Target, an archaeal OB domain-containing protein: MRQSKSTHRAKKTQAYRQKVSELVADSPVHRIELVLLRVYPRRMVYSDQYVGPVAAACGRDETGIVGVVLWNEQIEKVKVGDVLRIESGWCRSRNGELVVSTGKNGTMQILHR

Starting binder, a 63-residue minibinder: QKKFDSVAEWVKYELRKYLKKMGKKADFNDPEEVRRETAKMLEYMIGKRDGEQDRKIYKAFYQ

The predicted pose of the binder on its target:
């Protein structure tokens, strides 16, 4: 059996975006892209892991709709109609609905319009 | 057979369909005009088919 370090396959894997239809609660999200349908009013959160503003948003891709959690300065960067890319994010269930966020170590990028 | 390498590509495809249906035009070289028309298209979609899921997400966070 040939044990080859196929960087070709690794590059394709890293470029692959997950679709909303593929999301699983309590799982990492390597890369997802979403267009924002709505951004809801911000709230202050006071927890052991985070103190600051949070807003929920409704995002979608061609396969479905998912909640998006926006933290701190992320809230001010986005507008309805923007396409976002989240990398190294997290998917969880909140009151029966899937949501995606950058989590602790993820990033968010507004893709050029 | 709806294959899109990016969501931006998919949004542009849908926006062209939306604008044609509405008898409207947009300058696709103007990113802010595209974003604004995209927002209008998305609001239209909420009124037609996306509204139930939108309400569920709202309830999950605010009720």

The site lies mostly on the target's strands. It combines nonpolar side chains such as V35, L37, I65 and V69 with charged ones such as E33, R38, R60 and E97, while the target's loops contribute R17 and Y40. The binder meets it with three helices and adjoining loops. All structures and outcomes here are computed predictions, plausible but never checked by measurement.

Each round mutates the binder and compares the result with the baseline, the best design so far.

Q: What happens with K56F, in the binder's third helix?

A: Predicted affinity is essentially unchanged. The lysine rests against target E97, and the phenylalanine does the same, so a positive charge seems unnecessary here despite the acidic neighbor. Binder F61 also loses its backbone hydrogen bond to target R43, at no evident cost. The starting design remains the baseline.

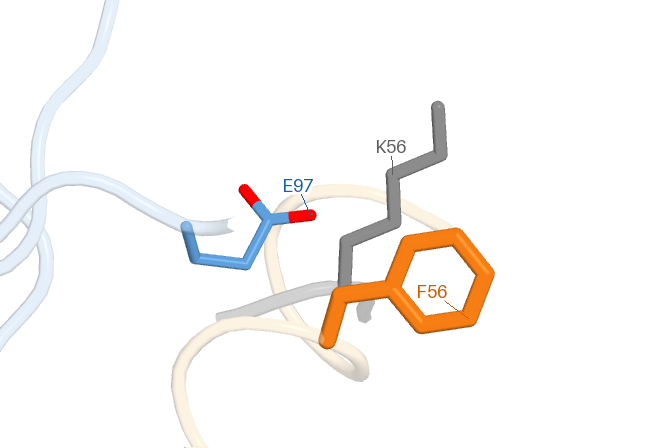
K56F beside target E97, with the old side chain in gray, the new one in orange and target residues in blue. In every panel, a dashed line is a polar contact in that particular model; only those that persist from model to model count as bonds in the text.

Q: How does V7R, in the first helix, fare?

A: Predicted affinity is far lower. The valine nestles among target E33, V35, D61 and V83, and its backbone hydrogen-bonds to E33. Arginine might look like a partner for the two acids, but the variant has no reliable binding pose. A long, charged side chain probably cannot fit this snug, partly nonpolar spot, and the mutation is dropped.

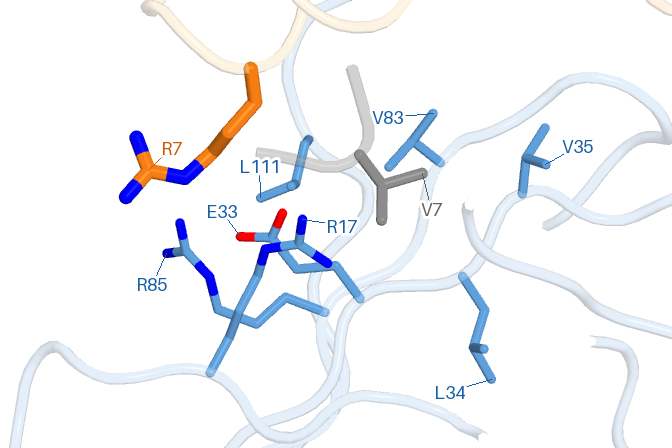
V7R laid onto the baseline's pose, near target E33, V35 and V83.

Q: What do F4T, V7I and I57L do together?

A: They leave predicted affinity about where it was. In the binder's opening loop, T4 gives up the backbone hydrogen bond to target R17. I7 still touches target E33 and D61, but loses V35, V83 and the hydrogen bond to E33. In the third helix, L57 keeps the isoleucine's contacts with target C58, V66 and G67 and adds E97. These modest swaps appear tolerable as a set, but none is kept.

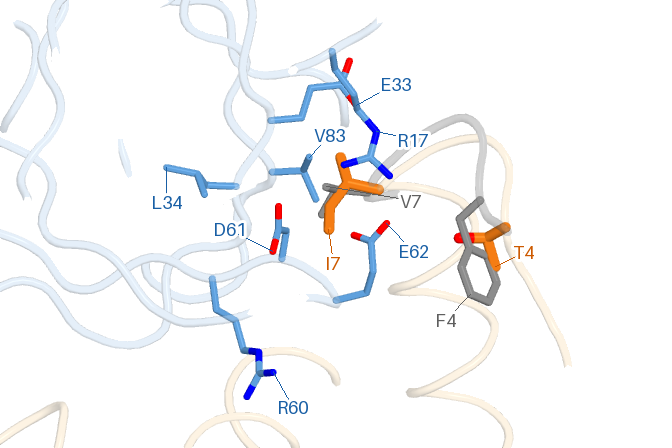
V7I and F4T, with target R17, E33, D61 and V83.

Q: What follows from Q53Y, A60N and F61Q, all in the third helix?

A: The computed result is neutral. Y53 trades a hydrogen bond to target E97 for one to the backbone of target I65, and reaches target C58. N60 hydrogen-bonds to target R94 and N95 through its side chain. Q61 retains only target A56, where phenylalanine also covered V69, R94 and V99. New polar contacts may offset the lost nonpolar packing, though the effects cannot be separated. The baseline stands.

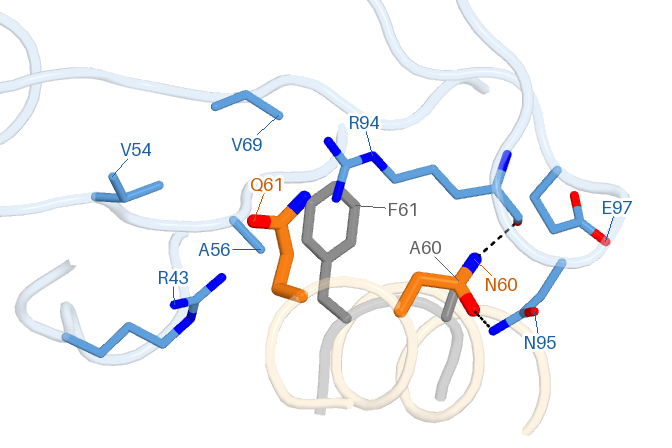
F61Q and A60N, with target A56, V69, R94 and N95.

Q: How does the binder respond to F4Y, I57M and Y58H?

A: Predicted affinity barely moves. Y4 preserves the backbone bond to target R17. The flexible M57 keeps target C58 and G67 and exchanges V66 for Y40, while H58 loses the tyrosine's contact with that same target Y40. Binder E43 also loses its salt bridge to target R38. Methionine may partly fill in for the tyrosine, but the set is not adopted.

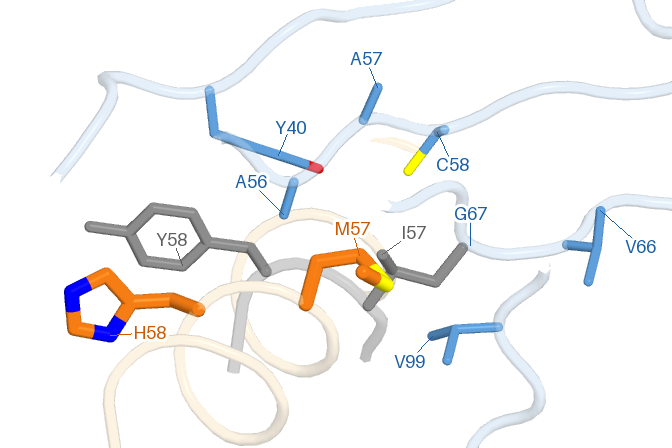
I57M and Y58H, with target Y40, C58, V66 and G67.

Q: What does F4M do by itself?

A: It is computed to be neutral. Methionine makes the same hydrogen bond to target R17 as phenylalanine, which makes sense because that bond uses the binder's backbone. Binder V7 picks up a contact with target L34, without a clear benefit.

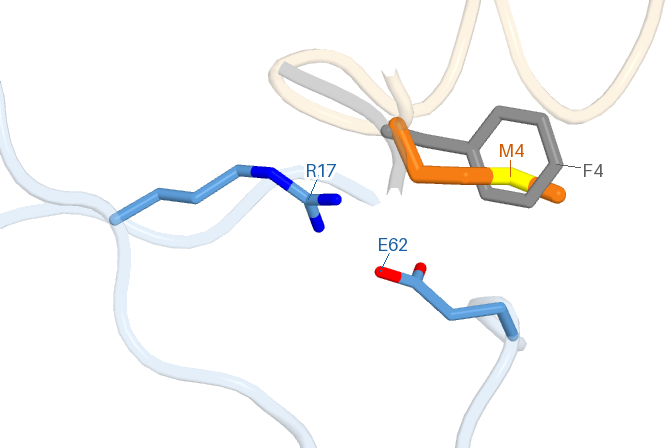
F4M near target R17 and E62.

Q: And F4L, at the same position?

A: Predicted affinity again holds steady. Leucine only grazes target R17, and binder V7 once more reaches target L34. Even the backbone bond at position 4 therefore seems to contribute little.

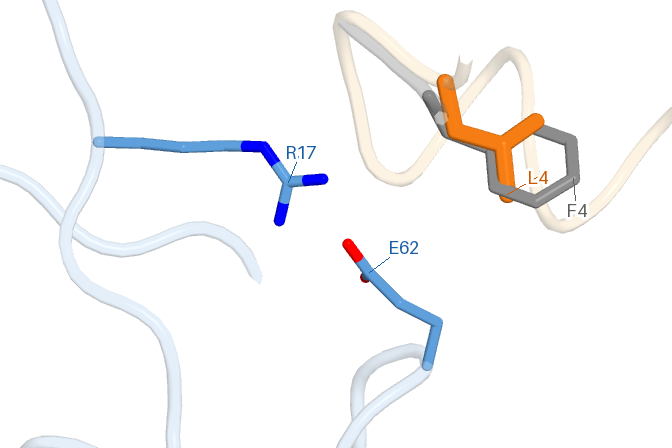
F4L near target R17 and E62.

Q: What about a polar side chain there, with F4Q?

A: There is no appreciable change in predicted affinity. Glutamine keeps the backbone bond to target R17, while binder V7 and D54 gain packing against target L34 and R38, respectively. Aromatic, aliphatic and polar residues all serve at position 4, suggesting that its side chain does little for the interface. F4 stays in the baseline.

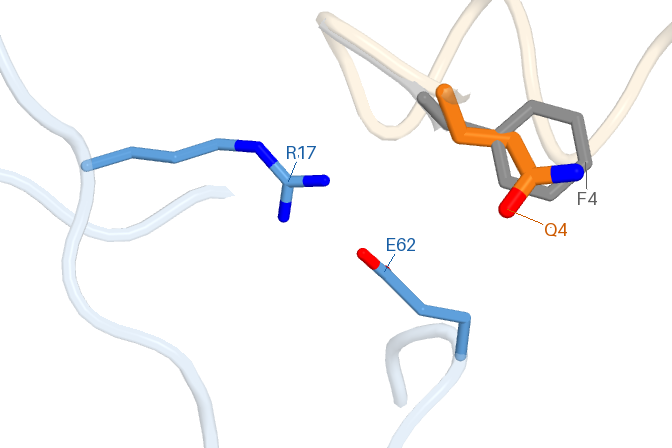
F4Q near target R17 and E62.

Q: What comes of combining D5L, Q53Y and A60L?

A: The combination is computed to be neither favorable nor unfavorable. In the opening loop, L5 holds the aspartate's backbone bond to target R17. Y53 lies against target I65 but lacks the glutamine's hydrogen bond to target E97. L60 packs against target R94 and E97, giving up the alanine's backbone bonds to R94 and N95. Swapping these polar contacts for bulk brings no net gain, so the baseline is retained.

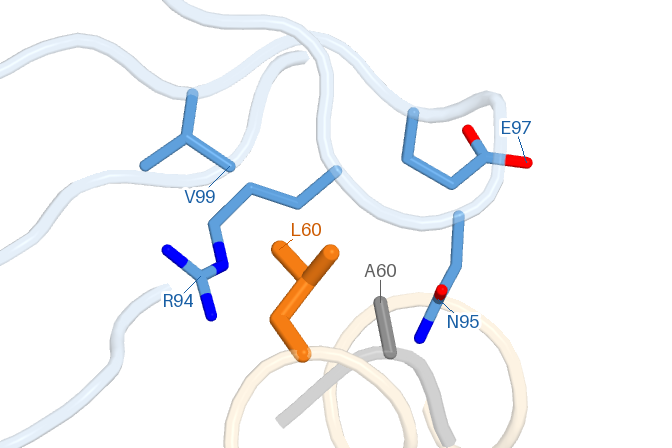
A60L, with target R94, N95, E97 and V99.

Q: How do V7I, E32A and R35K fare as a group?

A: Predicted affinity is lower. I7 keeps most of the valine's contacts but loses target V35. In the second helix, position 32 has no lasting target contact before or after, and K35 withdraws from target K79 and R113, which the arginine touched despite their like charge. Binder E43 and I46 both lose hold of target R38. V7I and those R38 losses have each appeared in neutral rounds, so the contacts offer no clear explanation. The group is discarded.

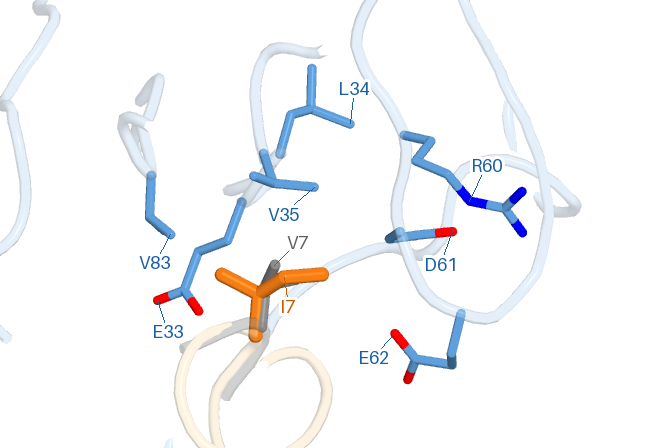
V7I, with target E33, V35, D61 and V83.

Q: What is the effect of G47K, in the loop between the second and third helices?

A: It is computed to be favorable. Neither glycine nor lysine makes a steady target contact, and binder F61 loses its backbone bond to target R43, so the contacts do not account for the gain. Replacing a flexible glycine might steady the loop that positions the third helix, but that is conjecture. G47K joins the baseline.

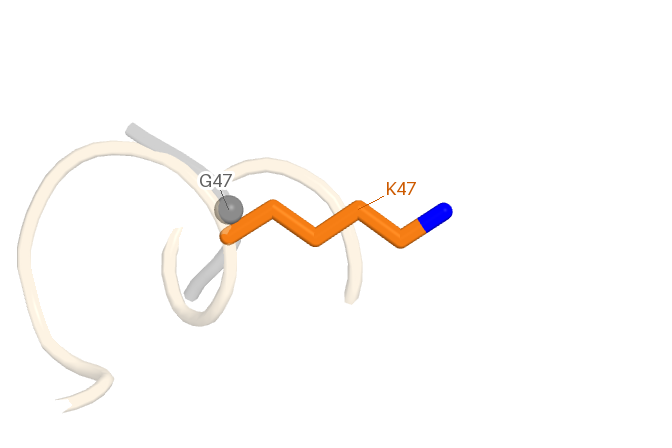
G47K, with no target residue close enough to be drawn.

Q: On this baseline, what do I46V, D50L and F61L do?

A: Together they are computed to be unfavorable. The shorter V46, in the same loop as K47, keeps target L37 but no longer reaches R38. L50, in the third helix, keeps target I65 but loses L37 and the salt bridge to R60. L61 touches target A56 and V69 but falls short of R94 and V99. Thinner packing at several points may be the cause, though no single mutation can be blamed. None is carried forward.

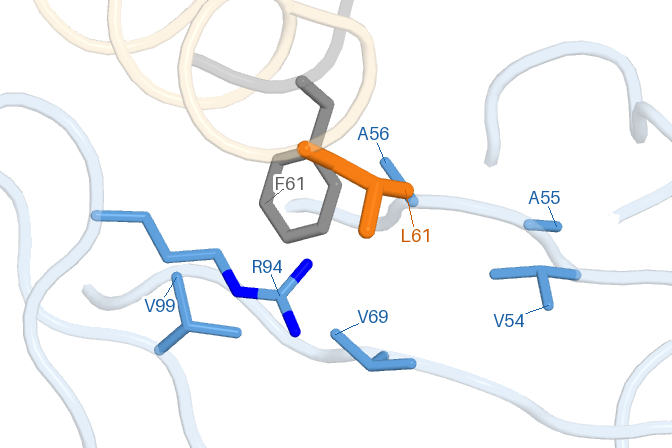
F61L, with target A56, V69, R94 and V99.

Q: What happens when Y58F removes a hydroxyl group from the third helix?

A: Predicted affinity stays level. Phenylalanine lies against target Y40 just as tyrosine does, which suggests that the ring makes this contact and the hydroxyl adds little. The baseline keeps Y58.

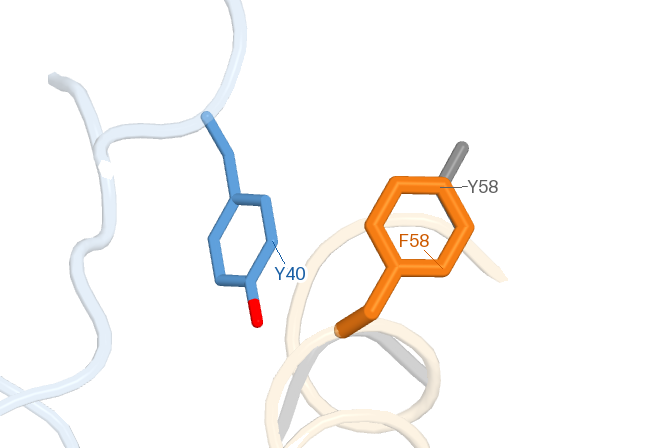
Y58F beside target Y40.

Q: What does D5G do to the opening loop?

A: The mutation is neutral for predicted affinity. Glycine has no side chain, yet it still forms the backbone bond to target R17, as aspartate and leucine do. Position 5 appears to act through its main chain, and D5 remains.

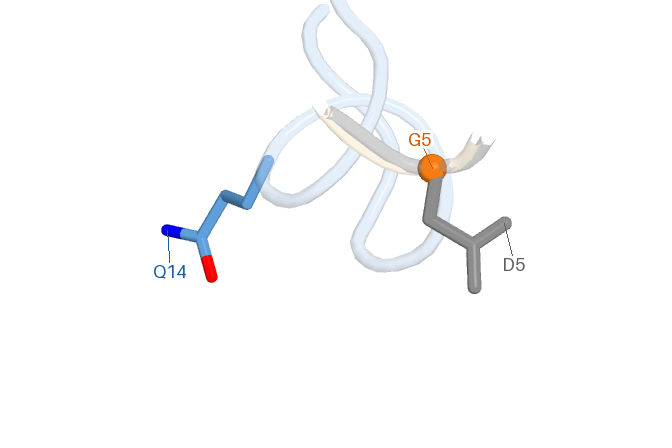
D5G near target Q14.

Q: How does D50P, early in the third helix, turn out?

A: Predicted affinity is much the same. Proline abandons the aspartate's packing on target L37 and I65 and its salt bridge to target R60. Meanwhile the second helix gains contacts, with binder R35 and T38 touching target G81 and binder A39 touching target V80. The salt bridge thus seems dispensable, or else the new contacts compensate for it. The baseline does not change.

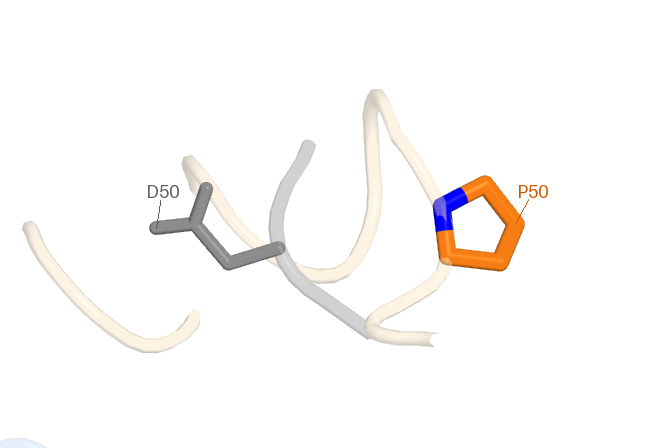
D50P, with the old binder laid onto the new pose and no target residue close enough to be drawn.

Q: What results from V7W, I46Q and F61K?

A: The trio is computed to be strongly unfavorable, and no dependable pose emerges. Tryptophan puts a large ring in the valine's place among target E33, V35, D61 and V83. Glutamine replaces a nonpolar contact with target L37 and R38, and lysine brings a charge to the patch around target A56, V69 and V99. Crowding at position 7 would agree with V7R, but any of the three could contribute. All are dropped.

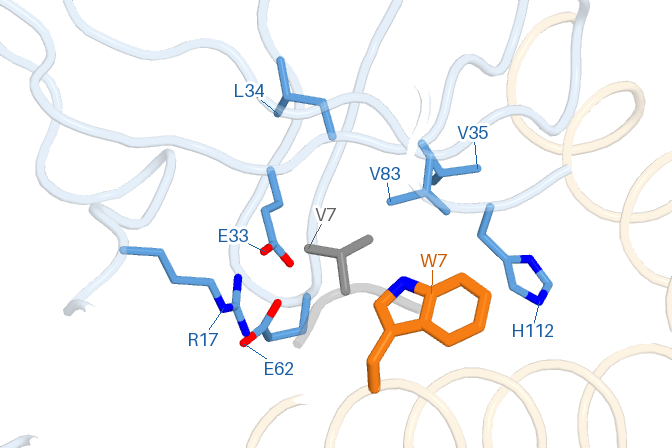
V7W laid onto the baseline's pose, near target E33, V35 and V83.

Q: What do R35A, D54F and F61I do in combination?

A: Predicted affinity is higher. In the third helix, D54 forms a salt bridge with target R38 and hydrogen bonds with target Y40, whereas F54 spreads across target L37, R38, C58 and I65. Covering that largely nonpolar surface may be worth more than polar bonds that compete with water.

I61 keeps target A56, V69 and V99 and releases R94, against which binder A60 now packs. A35 removes a positive charge that was just brushing target R113. Binder Q53 also gains a hydrogen bond to the backbone of target I65. The credit belongs to the set, and all three mutations enter the baseline.

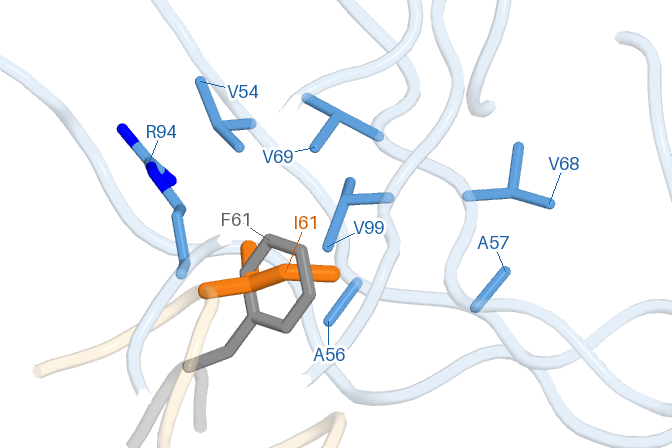
F61I, with target A56, V69, R94 and V99.

Q: What happens with A8K, Q53K and F54D?

A: Predicted affinity comes out lower. K8, in the first helix, reaches target H112, and K53 forms a salt bridge with target E97 while losing the bond to the backbone of target I65. D54 restores the salt bridge to target R38 and a hydrogen bond to Y40, but gives up the ring's packing on target L37, R38 and I65. This supports the idea that nonpolar coverage matters at position 54, although the two lysines prevent a clean test. The baseline keeps F54.

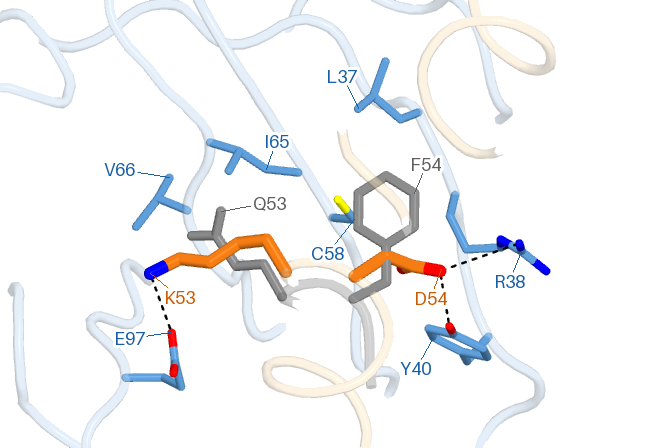
F54D and Q53K, with target L37, R38, Y40, I65 and E97.

Q: How do S6E, Y58K and Y62H affect the design?

A: Predicted affinity is much lower, and the binder settles into a different pose in which none of the three new residues holds a steady contact. In the baseline, S6 only skims target R17 and E33, and Y58 rests on target Y40. Y62, at the end of the third helix, packs against target Y40, R43, A55 and A56 and hydrogen-bonds to the backbones of P41 and A56. An earlier round tolerates losing the Y58 contact, so Y62 is the likelier anchor, though it is never mutated alone. The set is rejected.

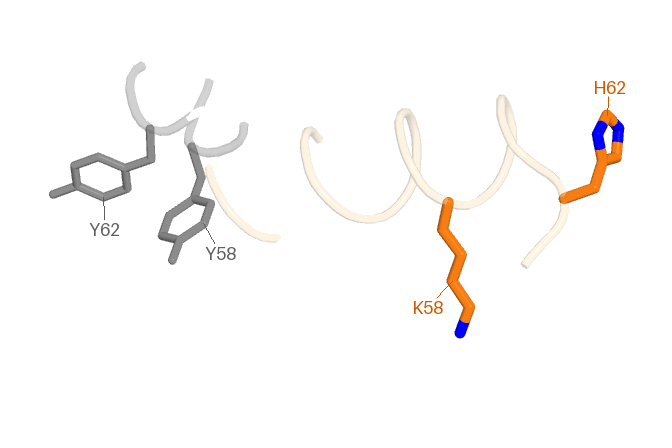
Y62H and Y58K, with the old binder laid onto the new pose and no target residue close enough to be drawn.

The best design overall carries R35A, G47K, D54F and F61I. Its modelled interface is confident, and its predicted affinity is far higher than that of the starting binder.

Final binder: QKKFDSVAEWVKYELRKYLKKMGKKADFNDPEEVARETAKMLEYMIKKRDGEQFRKIYKAIYQ

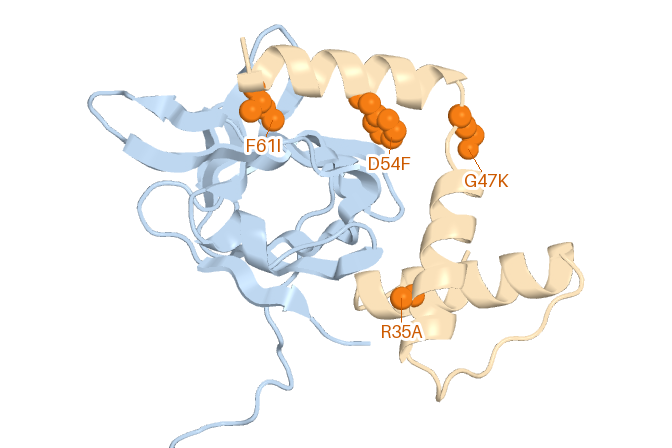
The whole final complex, with the target in pale blue, the binder in pale orange and the side chains that differ from the start as orange spheres.

For this target, the predictions favor a third helix that lays nonpolar side chains across the strands. That means an aromatic ring at binder position 54 over target L37, R38, C58 and I65, an aliphatic residue at 57 against target C58, V66 and G67, and isoleucine at 61 on target A56, V69 and V99. Tyrosine at 62 supplies both packing and hydrogen bonds near target Y40 and A56. The support for positions 54, 61 and 62 comes only from combined mutations.

In the first helix, the predictions favor a compact nonpolar residue at 7, preferably valine. Binder W10 lies against target R60, D61 and E62, V11 against target V35, and L42 against target V35 and L37, though these three are untested. Lysine is preferred to glycine at 47, for reasons the contacts do not reveal, while positions 4, 5 and 56 accept quite different side chains.

The predictions argue against long or bulky residues at 7, against replacing both tyrosines at 58 and 62, and against giving up broad nonpolar packing in exchange for salt bridges.